Engineer: The target is a putative enzyme related to lactoylglutathione lyase: MKIIRRITVFDAADVERESSFWAGLLGGTVHRDDDWHSIVVDGEWIMGVQQAPNHVPPQWPDGPQQQQVHLDLHVDDLEAAGRRALEFGGRQLQSVRAPADNPDGDERFAVWASPAGHPFCFGSH

The starting design is a 66-residue minibinder: REELIRRFAADPAFFRRFLDLTLENAGRPDDLELSLTHGGREFVVTLAEAYETTQAFAEYRARAAQ

Co-folded model of the target and the binder:
């Protein structure tokens, strides 16, 4: 078996808002097919957004649905990444902090939500 | 909200200050009030409204780009 392509797909009630966020954040473009949008970055199809009209935004960290998976986006500048995410309609869920298991190290992370409410992280160093 | 969006469109530096203030207060209670002055006028929004207004402006710009 050969995997030809690996893409991450998010469900959203508002496909345009979600896809515009990810394309804006990642510096890519949106290719639109009805209720499905593809995000292309540097010529590579890396994400999709699929319409889910009854999608219920996740509640993080505490809610009736436990977080199952998330993106962890490693960036060179956490503050710039945060400003970009906010600019394109994201919401910060947790401010920048060191991981609890290595509080004195150089690693930092912040937790964000996409417009559809999908939690994801920015990490550095 | 509509007045803030018009001013953001006309003054990118004001929008930047709004983003910075919102981000500086991330994780605080949604009903926290934030205050900014622009052109001699004071704007007061809750933190929840600040996130909503940023999302609304992002949508405004996306539609204007078409």
């Amino acid at each position: 078996m050969k995997i030809i392509r690996r893409i991450t797909v998010f469900d959203a009630a508002d496909v345009e808002r979600e896809s515009s966020f990810w394309a804006g954040l990642l510096g890519g473009t949106v290719h639109r097919d009805d209720d499905w949008h593809s995000i292309v970055v540097d010529g590579e199809w890396i994400m999709g957004v699929q319409q889910a009209p009854n999608h219920v935004p996740p509640q993080w960290p505490d809610g009736p649905q436990q977080q199952q998976v998330h993106l962890d986006l490693h960036v060179d500048d956490l503050e710039a990444a945060g400003r970009r995410a906010l600019e394109f309609g994201g919401r910060q869920l947790q401010s920048v902090r060191a991981p609890a298991d290595n509080p004195d190290g150089d690693e930092r992370f912040a937790v964000w939500a996409s417009p559809a409410g999908h939690p994801f992280c920015f990490g550095s160093h | 909200r509509e007045e803030l969006i018009r001013r953001f469109a006309a003054d990118p530096a004001f929008f930047r200050r709004f983003l910075d203030l919102t981000l500086e207060n991330a994780g605080r209670p949604d009903d926290l009030e934030l205050s900014l002055t622009h052109g001699g006028r004071e704007f007061v929004v809750t933190l929840a409204e600040a996130y909503e207004t940023t999302q609304a402006f992002a949508e405004y710009r996306a539609r204007a780009a078409q």

Where do they meet?

Analyst: The structures are model-generated and the binding effects are predicted from them, so neither is measured. The binder's second and third helices gather Leu19, Thr22, Tyr51 and Thr54 around Leu86, on a target helix. At the edges, binder Asp30 and Glu59 form salt bridges with target Arg91 and Arg17, respectively. Each mutant is compared with its parent, the best design so far.

Engineer: Describe the change in predicted affinity from L23V, Y51Q and T54W.

Analyst: Predicted affinity falls, so the parent stays. Binder Leu23 rests against target Arg83 and Trp112, while binder Tyr51 and Thr54 meet target Leu86. The mutant cannot be placed reliably, so lost hydrophobic surface and crowding by tryptophan are only possible explanations.

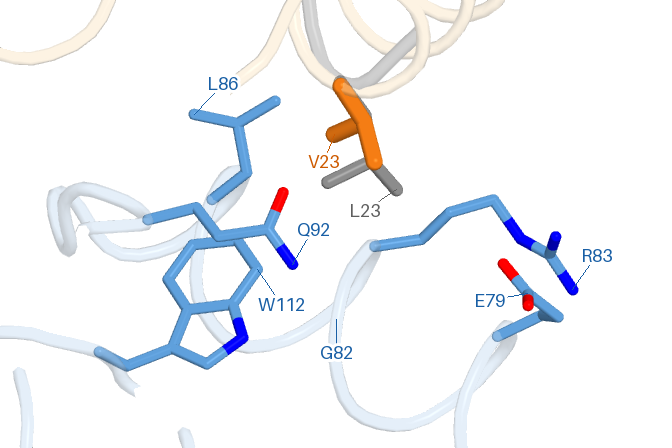
L23V laid onto the parent's pose, with the old side chain gray, the new one orange, and target residues including Arg83 and Trp112 blue. Throughout, dashed lines are the polar contacts of just the one model drawn; the text follows the consensus of the predictions, so the two can differ.

Engineer: Do L19R, T22Y and Q55I improve binding?

Analyst: No, predicted binding worsens, and they are dropped. In the parent, third-helix Gln55 hydrogen-bonds to target Arg17 and the backbone of target Gly89, which an isoleucine side chain cannot do. The other edits put charge and bulk where the binder meets target Leu86. Any could hurt, but the new contacts are uncertain.

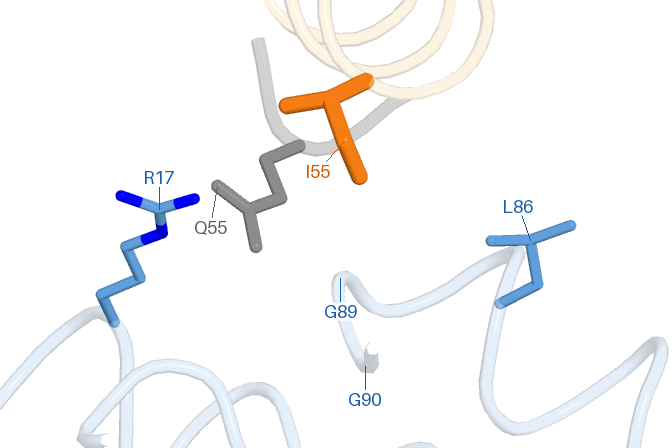
Q55I with target Arg17, Leu86, Gly89 and Gly90.

Engineer: Following L19I, how does the binder compare with the parent?

Analyst: It is predicted to bind better and becomes the parent. This second-helix residue keeps its contact with target Leu86 and trades target Glu87 for Arg83, while binder Arg61 stops packing against that glutamate. Isoleucine branches nearer the backbone, which may fit the target helix better while staying hydrophobic.

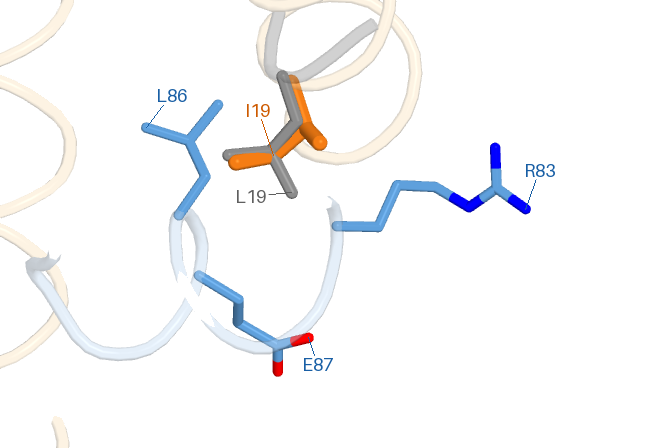
L19I with target Arg83, Leu86 and Glu87.

Engineer: If a mutant with T22L, A26G and R41Q were built, would it beat the parent?

Analyst: Most likely, yes, by a large predicted margin, and all three carry forward. Binder Leu22 meets target Leu86 as threonine did, plausibly making a better hydrophobic partner. In the binder's loop, Ala26 lay against target Gln92, whereas Gly26 only grazes it and Ser95. Binder strand position 41 has no lasting contact either way. Elsewhere, binder Leu23 gains target Glu79, and binder Thr54 eases off target Leu86. No single edit can take the credit.

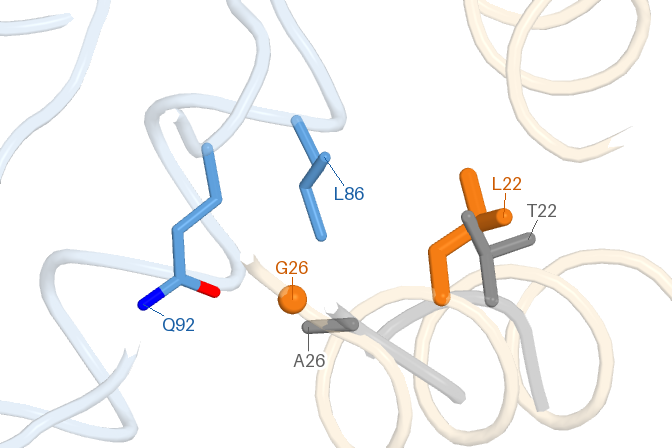
A26G and T22L with target Leu86 and Gln92.

Engineer: What would you expect R16E, D30E and R61K to do to binding strength?

Analyst: I would expect them to weaken it greatly, so the parent stays. The binder's second-helix position 16, previously free of the target, now brushes its Arg83. Binder Glu30 keeps the loop's salt bridge to target Arg91, and third-helix Lys61 turns a faint contact with target Glu87 into a salt bridge. However, binder Phe15 and Ile19 lose that glutamate, and binder Leu23 loses target Glu79. The lost packing may outweigh the new charge pair.

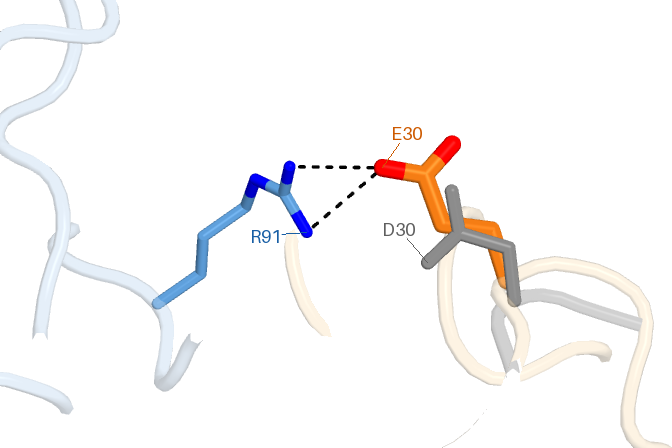
D30E with target Arg91.

Engineer: Would A10E, R16E and R61K make the binder better?

Analyst: Probably not; the prediction is far worse, and they are dropped. Position 10, in the binder's first helix, stays off the target. Binder Glu16 and Lys61 gain salt bridges to target Arg83 and Glu87, yet the same second-helix packing disappears. Added salt bridges need not improve an interface.

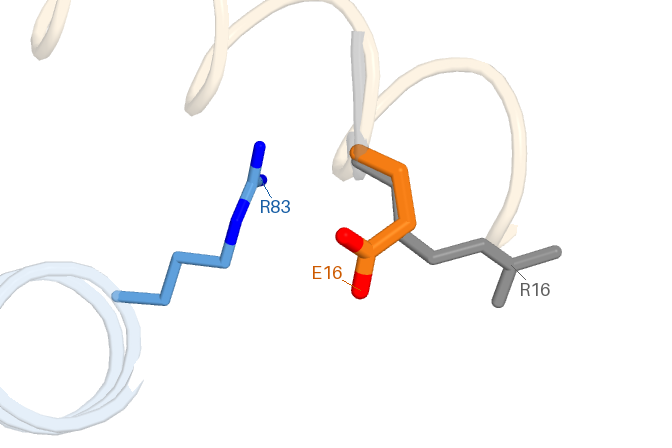
R16E with target Arg83.

Engineer: Describe how predicted affinity changes with L23S, G26A and A58R.

Analyst: Predicted affinity falls sharply, and the parent stays. Binder Leu23 nestles among target Glu79, Gly82, Arg83, Leu86 and Trp112, a space serine would probably underfill. Arginine may crowd the spot where third-helix Ala58 meets target Phe88, and G26A restores a methyl near target Gln92. With no dependable pose for the mutant, these remain inferences.

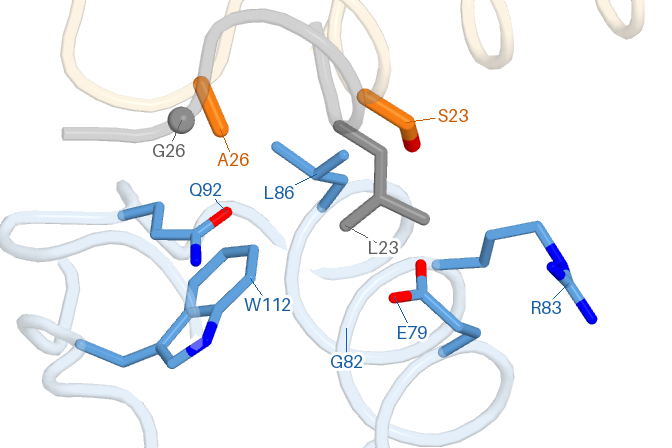
L23S and G26A with target residues including Leu86, Gln92 and Trp112.

Engineer: Do D30E, T54A and E59Y improve binding?

Analyst: No, modelled binding is far worse, so none is kept. Binder position 30 still pairs with target Arg91, and binder position 54 still skims target Leu86. Third-helix Tyr59 lies against target Glu16 and Arg17. It removes a like-charge pairing with target Asp14 but gives up the salt bridge to Arg17, and binder Gln55 stops packing on that arginine. Loosening this edge may explain the drop.

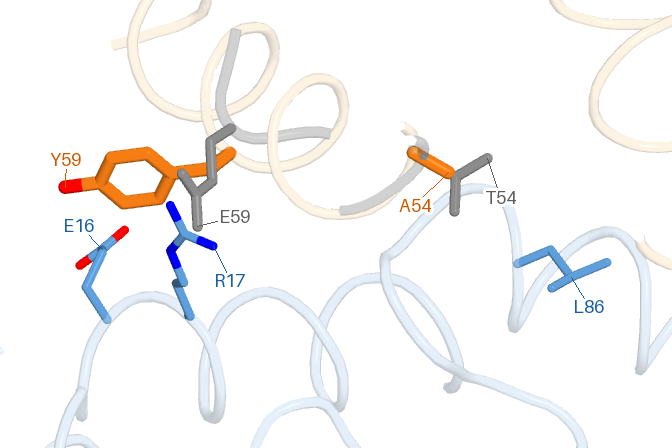
E59Y and T54A with target Glu16, Arg17 and Leu86.

Engineer: Following I19Q, L22F and A58K, how does the binder compare?

Analyst: It is predicted to bind far worse than the parent, which stays. Binder Ile19 and Leu22 cover target Leu86, and binder Ala58 meets target Phe88. Polarity, a large ring and charge may suit these hydrophobic contacts poorly, though the mutant's placement is too uncertain to tell.

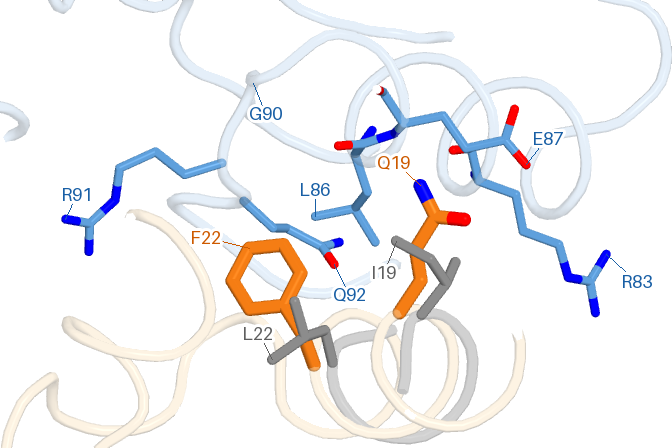
I19Q and L22F laid onto the parent's pose, with target residues including Arg83, Leu86 and Glu87.

Engineer: Assuming the R6A mutant were built, would it beat the parent?

Analyst: Probably not; it is predicted to fall far short and is discarded. Neither side chain at this first-helix position steadily touches the target. Binder Leu23 loses its packing against target Arg83, hinting at an indirect effect, but the contacts do not explain so large a drop.

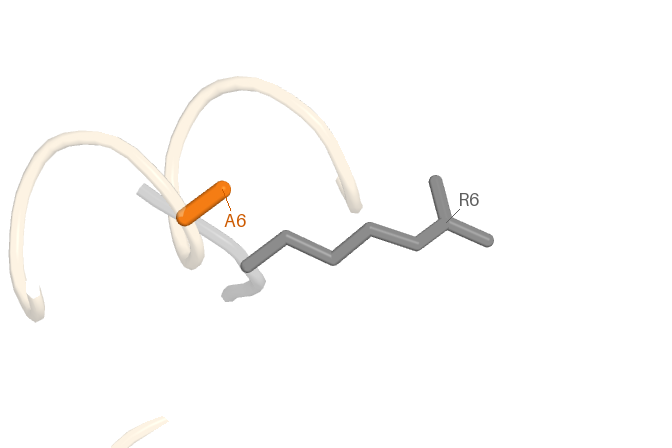
R6A, with no target residue close enough to draw.

Engineer: What would you expect from P29D, D30E and R61K, if anything?

Analyst: Stronger predicted binding, and this becomes the parent. Binder loop position 29 stays off the target, binder Glu30 preserves the bridge to target Arg91, and binder Lys61 grazes target Glu87 as arginine did. Binder Ile19 and Leu23 even lose target Glu87 and Glu79, respectively, so the contacts leave the gain unexplained. D30E and R61K fared badly alongside R16E, which casts suspicion on R16E, although P29D could be compensating here.

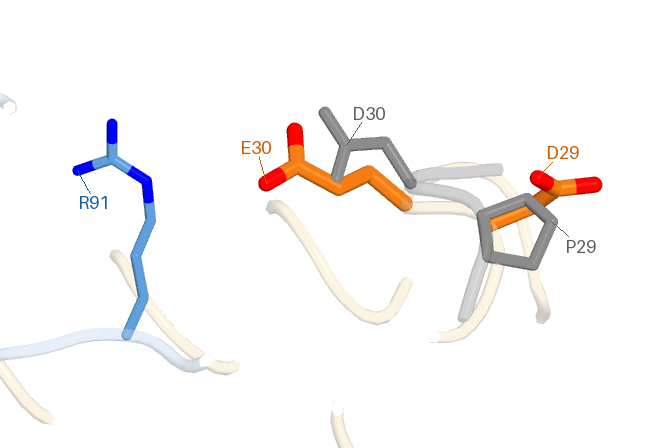
D30E and P29D with target Arg91.

Engineer: Would F15I, L22I and A58G make the binder better?

Analyst: Probably not; it looks far worse in the prediction, and the parent stays. Binder Phe15, Leu22 and Ala58 rest on target Glu87, Leu86 and Phe88, respectively. The edits shrink or reshape these side chains, and glycine may destabilize the third helix. No trustworthy pose emerges to show new contacts.

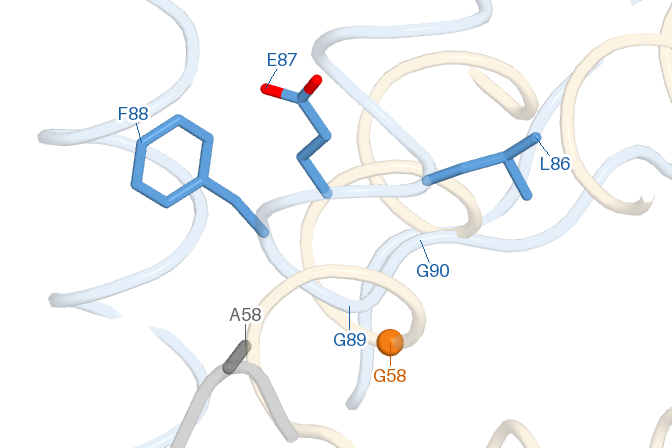
A58G laid onto the parent's pose, with target residues including Glu87, Phe88 and Gly89.

Engineer: Describe the change in predicted affinity from L22T, G26A and T54N.

Analyst: Predicted affinity falls steeply, so they are dropped. Binder Thr22 still meets target Leu86, and binder Ala26 presses on target Gln92 again. Binder Asn54 skims target Leu86, as threonine did, and also Glu87. Binder Leu23 regains target Glu79, but binder Gln55 loses its hydrogen bond to target Gly89. This fits a preference for Leu22, Gly26 or both in the binder, though T54N clouds the comparison.

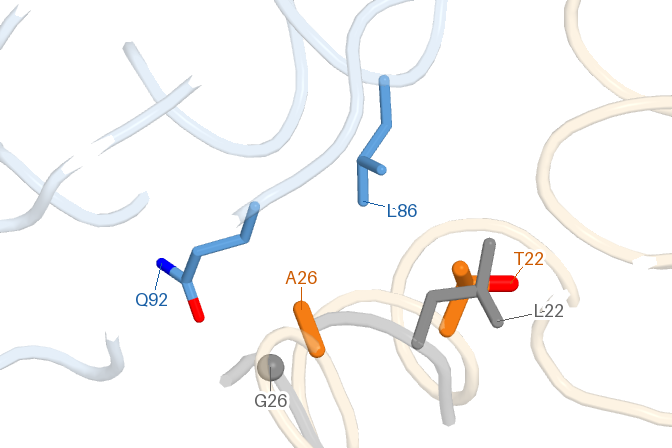
G26A and L22T with target Leu86 and Gln92.

Engineer: Do L23W, Y51T and E59Y improve binding?

Analyst: No, computed binding is much worse, and the parent stays. Binder Trp23 keeps leucine's partners and adds target Glu79. But binder Thr51 gives up tyrosine's packing on target Leu86 and Arg91, merely brushing Gly89 and Gly90, while binder Tyr59 meets target Glu16 and forfeits the bridge to Arg17. These losses may outweigh the gains, which also include binder Ile19 on target Glu87 and binder Gln55 on target Pro115.

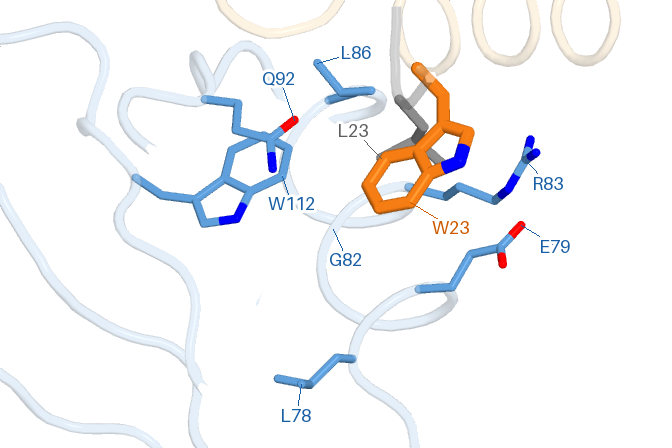
L23W with target residues including Glu79, Arg83, Leu86 and Trp112.

Engineer: Following L22M, G27N and K61H, how does the binder compare?

Analyst: It is predicted to bind far worse, so none carries forward. Binder Met22 keeps target Leu86. In the binder's loop, Asn27 skims target Gln92 through Ser95 as glycine did, plus Arg97. Binder His61 loses a faint touch on target Glu87, while binder Glu59 gains packing on target Arg17. These shifts explain little; the loop may need glycine's backbone freedom.

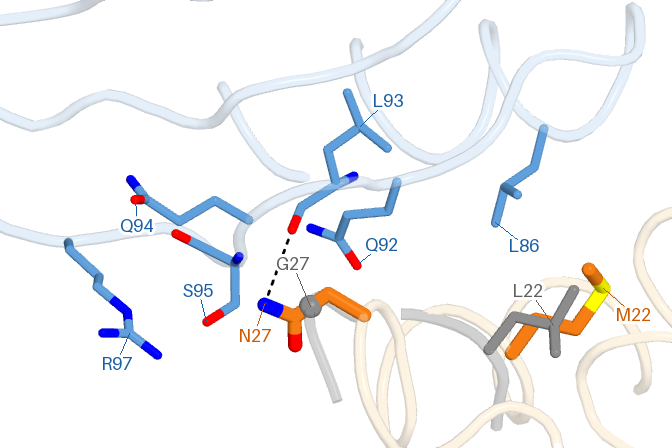
G27N and L22M with target residues including Leu86, Gln92, Ser95 and Arg97.

Engineer: If a mutant with A10E, R28A and S35T were built, would it beat the parent?

Analyst: Probably not; they are predicted to be about even, so the parent stays. These binder positions, in the first helix, a loop and the first strand, make no lasting target contact before or after, which may be why the edits are tolerated.

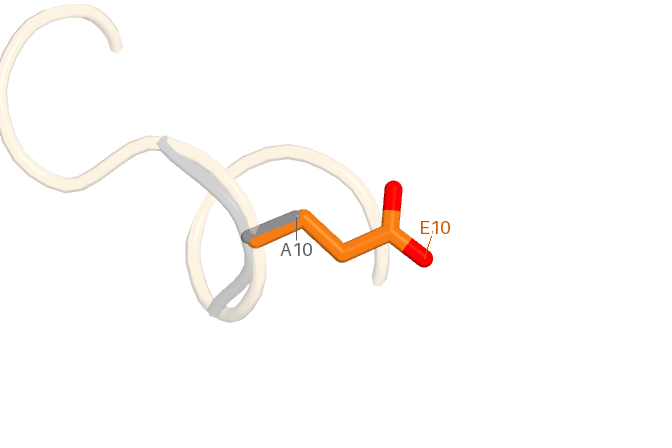
A10E, with no target residue close enough to draw.

Engineer: Which design comes out best overall?

Analyst: The one carrying L19I, T22L, A26G, P29D, D30E, R41Q and R61K: REELIRRFAADPAFFRRFIDLLLENGGRDEDLELSLTHGGQEFVVTLAEAYETTQAFAEYKARAAQ

It is predicted to bind far better than the start, with a confidently modelled interface.

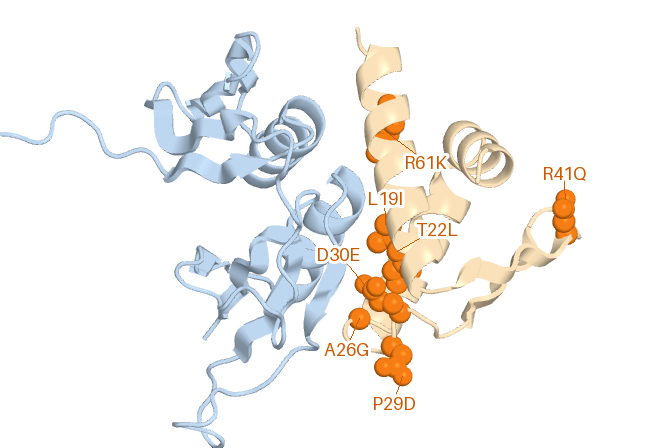
The final complex, with the target pale blue, the binder pale orange, and side chains that differ from the start as orange spheres.

Engineer: What does this target want from a binder?

Analyst: The predictions favor hydrophobic cover for target Leu86 from binder Ile19, Leu22, Leu23 and Tyr51, with Leu23 also reaching target Trp112. Beside that patch, binder Phe15 lies on target Glu87, and the binder's small Ala58 fits against target Phe88. Around the rim, they favor acidic binder residues, Asp20, Glu30 and Glu59, paired with target Arg83, Arg91 and Arg17, plus hydrogen bonds from binder Gln55 to target Arg17 and Gly89.

Within the binder, they also favor keeping glycines at 26 and 27, and arginines at 6 and 16 despite their lack of steady contact. They disfavor mutants that put polar or charged side chains in the hydrophobic patch, replace Ala58 or Glu59, or trade packing for extra salt bridges. Only L19I and R6A appear alone, so the other preferences are inferred from grouped edits and modelled contacts.